The starting design is a 63-residue minibinder that lays two helices against a SUKH-1 protein of the SMI1/KNR4 family from Paenibacillaceae. All structures and binding effects described here are inferred by computation, not observed.

Starting binder: LKERFERAQAEIDRMFYAELQRIREKHAAGAAKRLVRRLRAELHREAERLESEAKERILREAQ

Target: MDYIELIDRLKAAGARFTHGLSPNEFDQIEHRYGFQFPPDYKEFLSIAMPISDKFINWRDNSEHNIAQIHSRMNWCLEGLLLDVEQNKFWYYEWGSKPSNVEEAKAKCEAEYHKAPKLIPIYAHRYIPETPAEAGNPILSVYQTDIIYYGENLYAYLMVEFGLKSYDEIDYDSIKPIRFWSDIMDMWEADYQI

In silico complex, binder last:
Amino acid sequence: MDYIELIDRLKAAGARFTHGLSPNEFDQIEHRYGFQFPPDYKEFLSIAMPISDKFINWRDNSEHNIAQIHSRMNWCLEGLLLDVEQNKFWYYEWGSKPSNVEEAKAKCEAEYHKAPKLIPIYAHRYIPETPAEAGNPILSVYQTDIIYYGENLYAYLMVEFGLKSYDEIDYDSIKPIRFWSDIMDMWEADYQI
Amino acid sequence: LKERFERAQAEIDRMFYAELQRIREKHAAGAAKRLVRRLRAELHREAERLESEAKERILREAQ
């Protein structure tokens, strides 16, 4: 996949960029936030770093921005915990849901920390950290309402900026992501779709 | 405050479920699946837009 050409197309569609992240910047970000960028996300950011109110600003080390990044990283857990408490969410492999809400939330949080970490990209779009390889799908996350927004990072960026229709997402090629794809299947089964 | 967010989420869910039923009644299964996927993506973008508008309002009011 040619991220240099893609970035040129994204610029023509109105996206703004600054110089790419350096190896030292990647090391600092990964250490600060406790994750590893997937290879394709790292390749994209190494060529150019996007700047907007919706893209994550990985270079801004202000206390405010660091807090905002942590908040965006915690969004997925907060959504699961809300649905455990208020919308009857319970993952099918966890056995019986405890009647005590704090016990249920504690189980959910413990299992969340074993699941693939979701790394924010843009708004509420995330890329799974694991498997540690290129080609993981992009997820859009609102509580347990989780959808695919691209079969991989390249396709996602085309969809987000109107270079590819949402209807053209290749669902058959999508690599399932442990835990998160199961939640999507459970959600769709509940709504009979 | 929390109660208002819960009511807004419940309203979005009710609207989604009603539209889902309408799509199923009007379309063959394959077309319905594509329309539902598009609907969910539209709702995710709408939620994002509402969040952005709220952030802009807060910034304008904070001096």

The binder's first helix runs past target W187, Y191 and I193, while its second crosses the strand residues from S140 to Y149. Each variant is compared with the incumbent, the best design so far. Swaps are always in the binder, and the residues they contact are the target's unless stated otherwise.

R24L replaces a first-helix arginine that hydrogen-bonds to the backbone of Y191 and Q192. Predicted binding is equivalent to the incumbent's, so the start stays. Leucine only grazes I193, which suggests that those bonds contribute little.

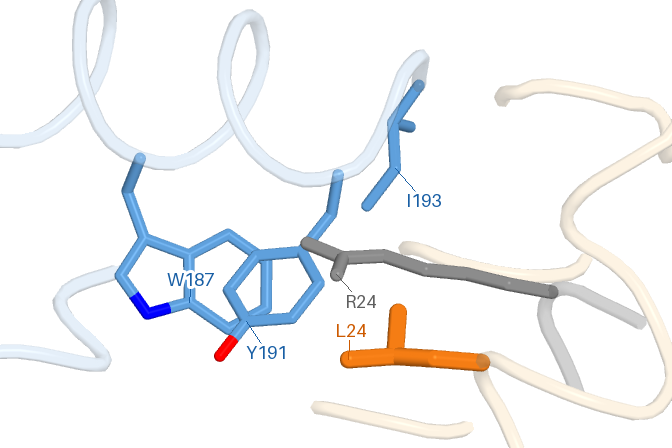
R24L near W187, Y191 and I193, with the old side chain gray, the new one orange and target residues blue. Throughout, dashed lines are the polar contacts of just the one model drawn; the text counts only contacts that most of the models share.

R45P changes a second-helix arginine that hydrogen-bonds to Y149. The model disfavours this variant. Proline loses that bond and only brushes R125 and Y149; lacking a backbone NH, it probably also strains the helix.

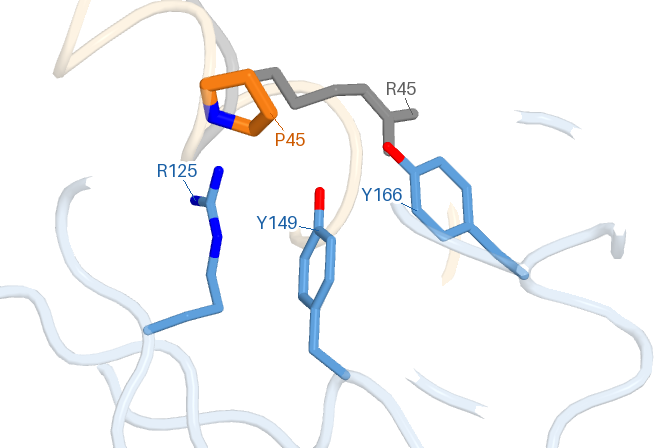
R45P with target R125, Y149 and Y166.

E6H swaps a first-helix glutamate that hydrogen-bonds to Q86. The model estimates essentially no change in binding. Histidine rests against L82 instead, perhaps trading one modest contact for another.

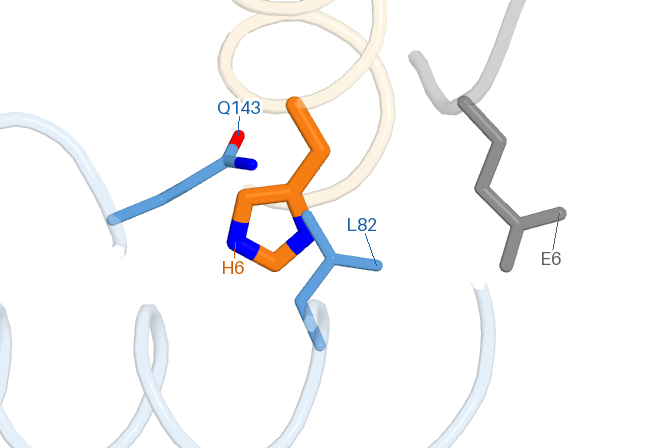
E6H with target L82 and Q143.

A41L enlarges a second-helix alanine that sits against Y166. The binder is predicted to be neither tighter nor weaker. Leucine reaches Y149 as well as Y166, so there seems to be room here, but little reward for filling it.

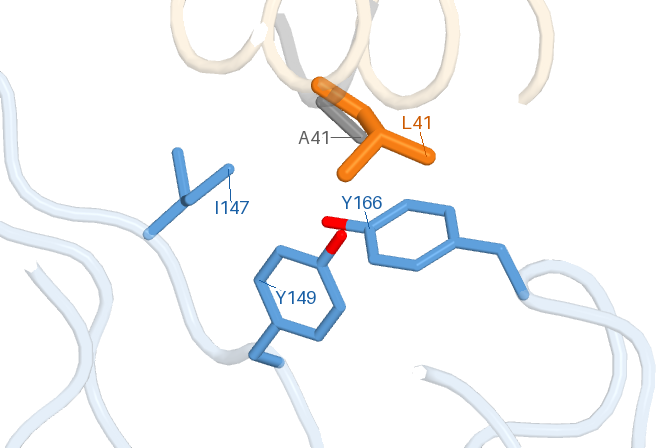
A41L with target I147, Y149 and Y166.

K2R alters a lysine near the N-terminus with no lasting target contact. Expected binding is unaltered. Arginine keeps the charge and barely reaches E78, consistent with a position on the fringe of the interface.

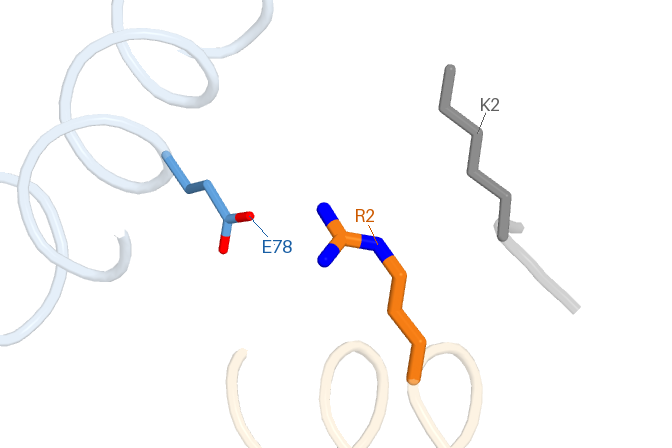
K2R with target E78.

R24I+H44W replaces the arginine bonded to Y191 and Q192 and a second-helix histidine that nestles among S140, Y142, D145 and I147, hydrogen-bonding to S140 and D145. Predicted binding is far worse, and the model cannot place the binder reliably. Since R24L is tolerated, bulky tryptophan in a snug polar site is the likelier cause, though neither swap is tested alone.

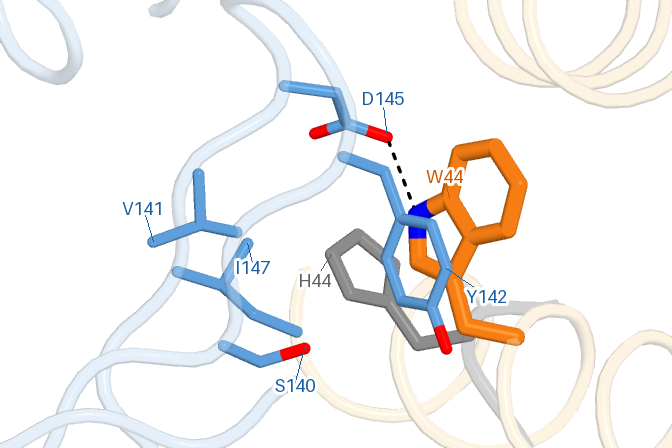
H44W with target S140, V141, Y142, D145 and I147.

D13E lengthens a first-helix aspartate that just reaches Y191. The modelled interaction is unaffected. Glutamate has the same charge and makes the same glancing contact.

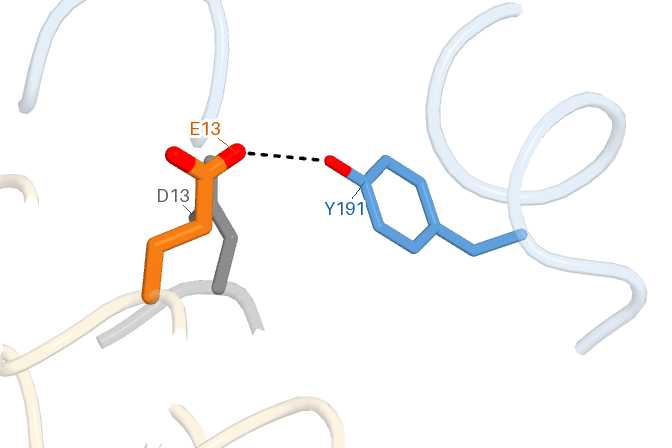
D13E with target Y191.

R24E+E48M again removes the arginine's backbone bonds, along with a second-helix glutamate that lies against A123 and forms a salt bridge with R125. The model estimates greatly diminished binding and finds no dependable pose. Losing the bridge could matter, as could adding a negative charge near the acidic end of the target, but the effects cannot be separated.

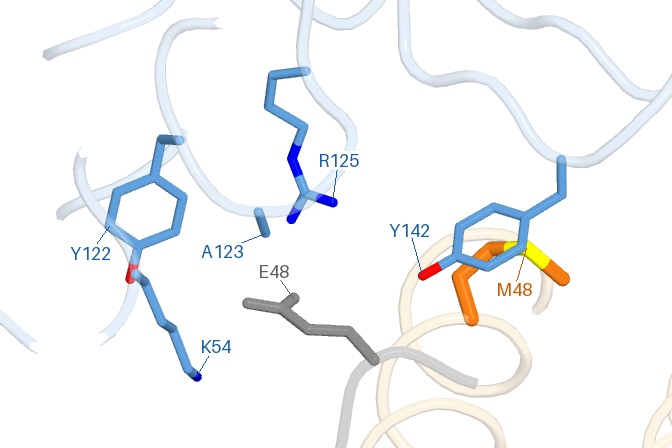
E48M, laid onto the earlier design's pose, with target K54, A123, R125 and Y142.

L20M+E48Y changes that same glutamate and a first-helix leucine resting on Y191 and I193. The binder is predicted to become tighter, and this variant is the new incumbent. M20 only skims W187, while Y48 lies against K54, R72, A123 and H124 and hydrogen-bonds to the backbone of D53. The first helix also settles differently: binder F16 leaves W187 and Y191, and binder Q9 and D13 bond to Q143 and Y142, respectively. The ring's broad contact plausibly outweighs the lost bridge, though this pair alone cannot assign credit.

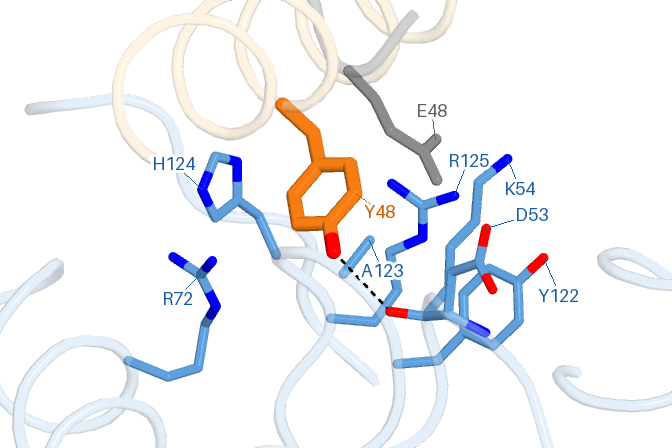
E48Y with target D53, K54, R72, A123, H124 and R125.

V36A+A47S alters two second-helix residues, a valine touching I193 and an alanine touching Y142. The model expects much weaker binding. A36 has no steady contact, S47 stays by Y142 and hydrogen-bonds to H124, and binder Q9 and D13 lose their new bonds. Reduced nonpolar packing or the poorer helix former, serine, could be responsible.

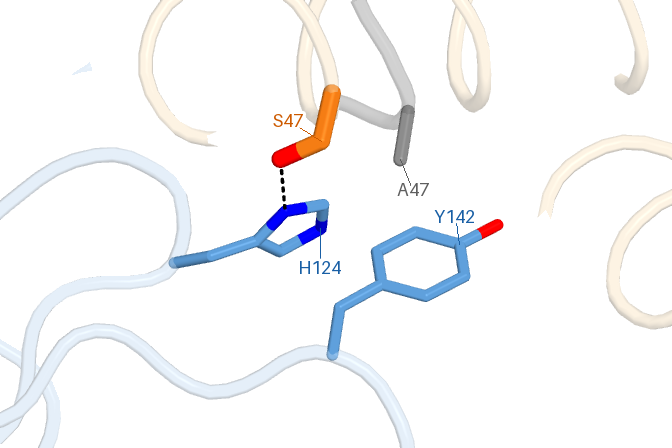
A47S with target H124 and Y142.

D13Y+K55Q replaces the aspartate now bonded to Y142 and a second-helix lysine that bonds to S71 but sits near the like-charged R72. The prediction is worse than for the incumbent. Y13 touches Y142 and bonds to D145, Q55 makes no lasting contact, and binder Q9 and Y17 lose hydrogen bonds. Either swap could account for the decline.

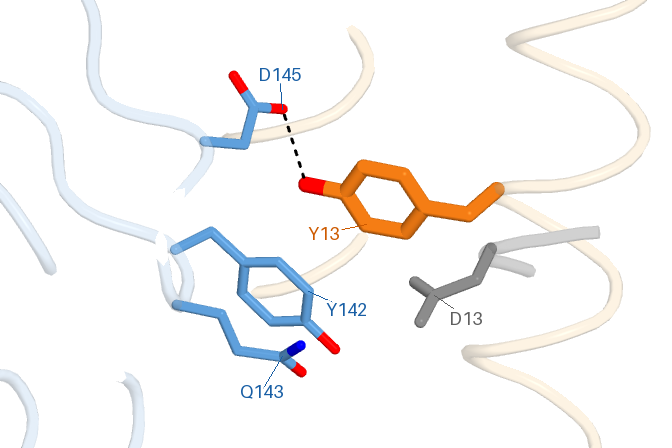
D13Y with target Y142, Q143 and D145.

Y48Q removes the ring that spans K54, R72, A123 and H124. The modelled interaction is strongly disfavoured. Glutamine keeps K54 and A123 and hydrogen-bonds to R125, but gives up D53, R72 and H124, while the first helix slips back toward its original contacts. A polar bond apparently cannot replace the ring's coverage.

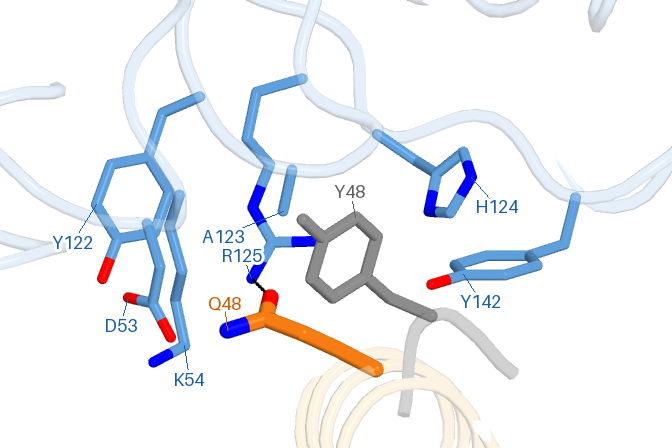
Y48Q with target D53, K54, A123, H124 and R125.

Y48E exchanges the same ring for the original glutamate, leaving M20 in place. The model estimates diminished binding. The R125 salt bridge returns, perhaps explaining why the loss is smaller than with glutamine, but of the ring's partners only A123 remains. This isolates tyrosine as a real contributor to the earlier predicted gain.

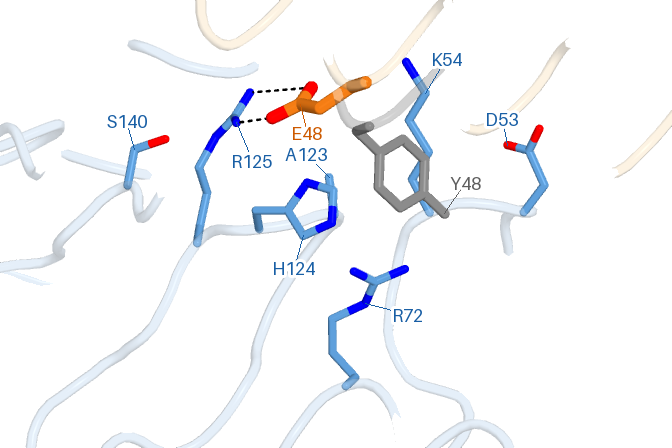
Y48E with target K54, R72, A123, H124 and R125.

D13R reverses the charge of the aspartate that touches and bonds to Y142. The predicted binder is tighter and becomes the incumbent. Arginine lies along Y142 and Q143, hydrogen-bonds to Q143 and Y191, and forms a salt bridge with D83. Its reach and charge may both help, even though binder R40 loses a bridge to E188.

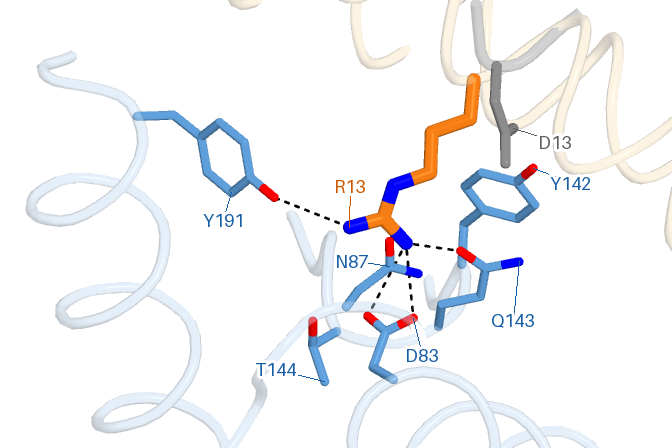
D13R with target D83, Y142, Q143 and Y191.

H27K swaps a first-helix histidine that has no stable target contact. The model expects improved binding, and K27 is carried forward. Lysine stretches across W187 and E188, bonds to the E188 backbone and pairs with D190. A long, positive side chain seems well suited to this aromatic and acidic patch.

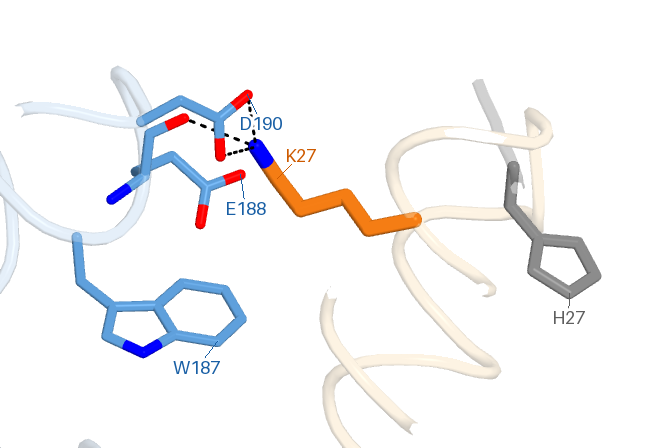
H27K with target W187, E188 and D190.

R13I replaces an arginine that, in the current pose, lies against W75, L82, Y142 and Q143, bonds to Q143 and bridges to E78. Predicted binding is equivalent, so R13 stays. Isoleucine retains L82, Y142 and Q143, and binder Y17 gains a bond to D83. Packing here may therefore matter more than positive charge.

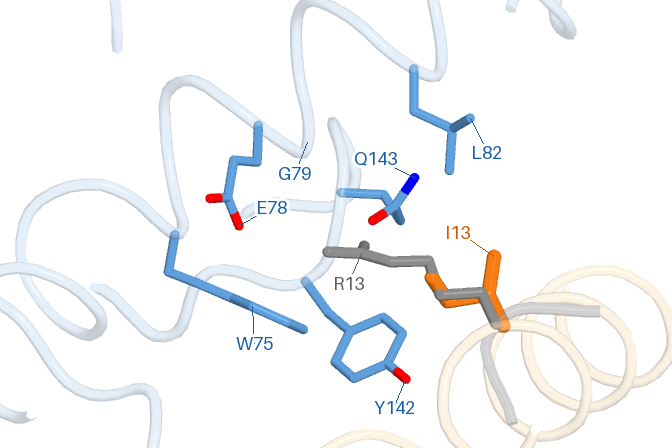
R13I with target W75, E78, L82, Y142 and Q143.

K27V+Y48V shortens both the lysine paired with D190 and the tyrosine against K54, A123 and H124. The model disfavours the variant. V27 touches only Y191, and V48 loses H124. Both losses fit the earlier results at these positions, but their shares are unknown.

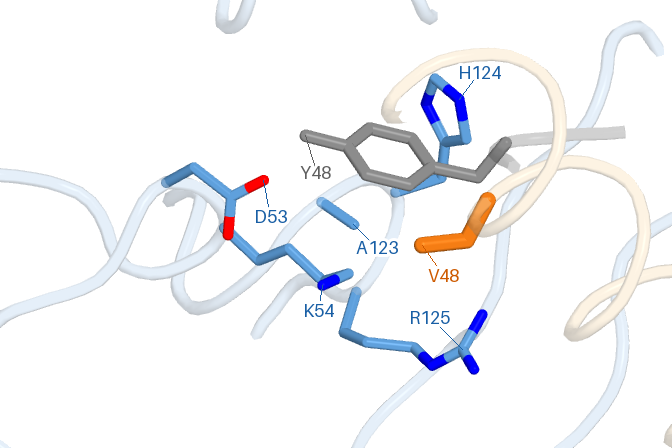
Y48V with target D53, K54, A123, H124 and R125.

The best design overall carries D13R+L20M+H27K+E48Y. It is predicted to bind far better than the start, with a confidently modelled interface.

Final binder: LKERFERAQAEIRRMFYAEMQRIREKKAAGAAKRLVRRLRAELHREAYRLESEAKERILREAQ

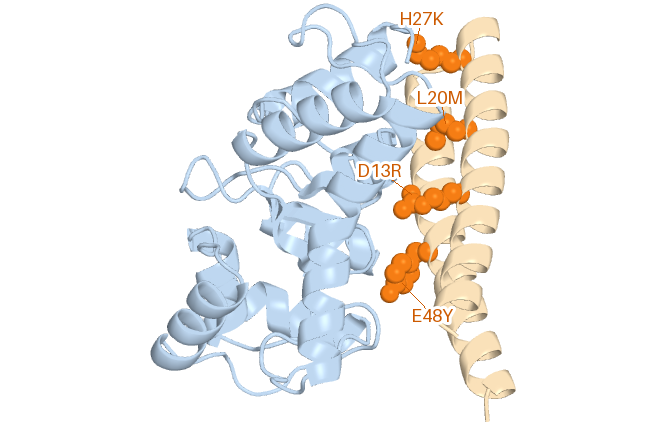
The final complex, with the target pale blue, the binder pale orange and side chains that differ from the start as orange spheres.

For this target, the predictions favour a second helix held along the strands, with binder H44 bonding to S140 and D145, R40 pairing with D145, and R45 reaching Y149 and E160. Position 48 does best with tyrosine, whose ring covers K54, A123 and H124. On the first helix, position 13 suits a side chain that packs against L82, Y142 and Q143, either arginine or isoleucine, and position 27 suits a lysine reaching W187 and D190. M20 lies against D145 and W187, though its own benefit is unproven. The single swaps tried at positions 2, 6, 24 and 41 make little predicted difference.

The predictions argue against proline at 45 and against glutamine or glutamate in place of Y48. With less certainty, because these swaps come in pairs, they also discourage tryptophan at 44, valine at 27 or 48, and trading V36 and A47 for alanine and serine.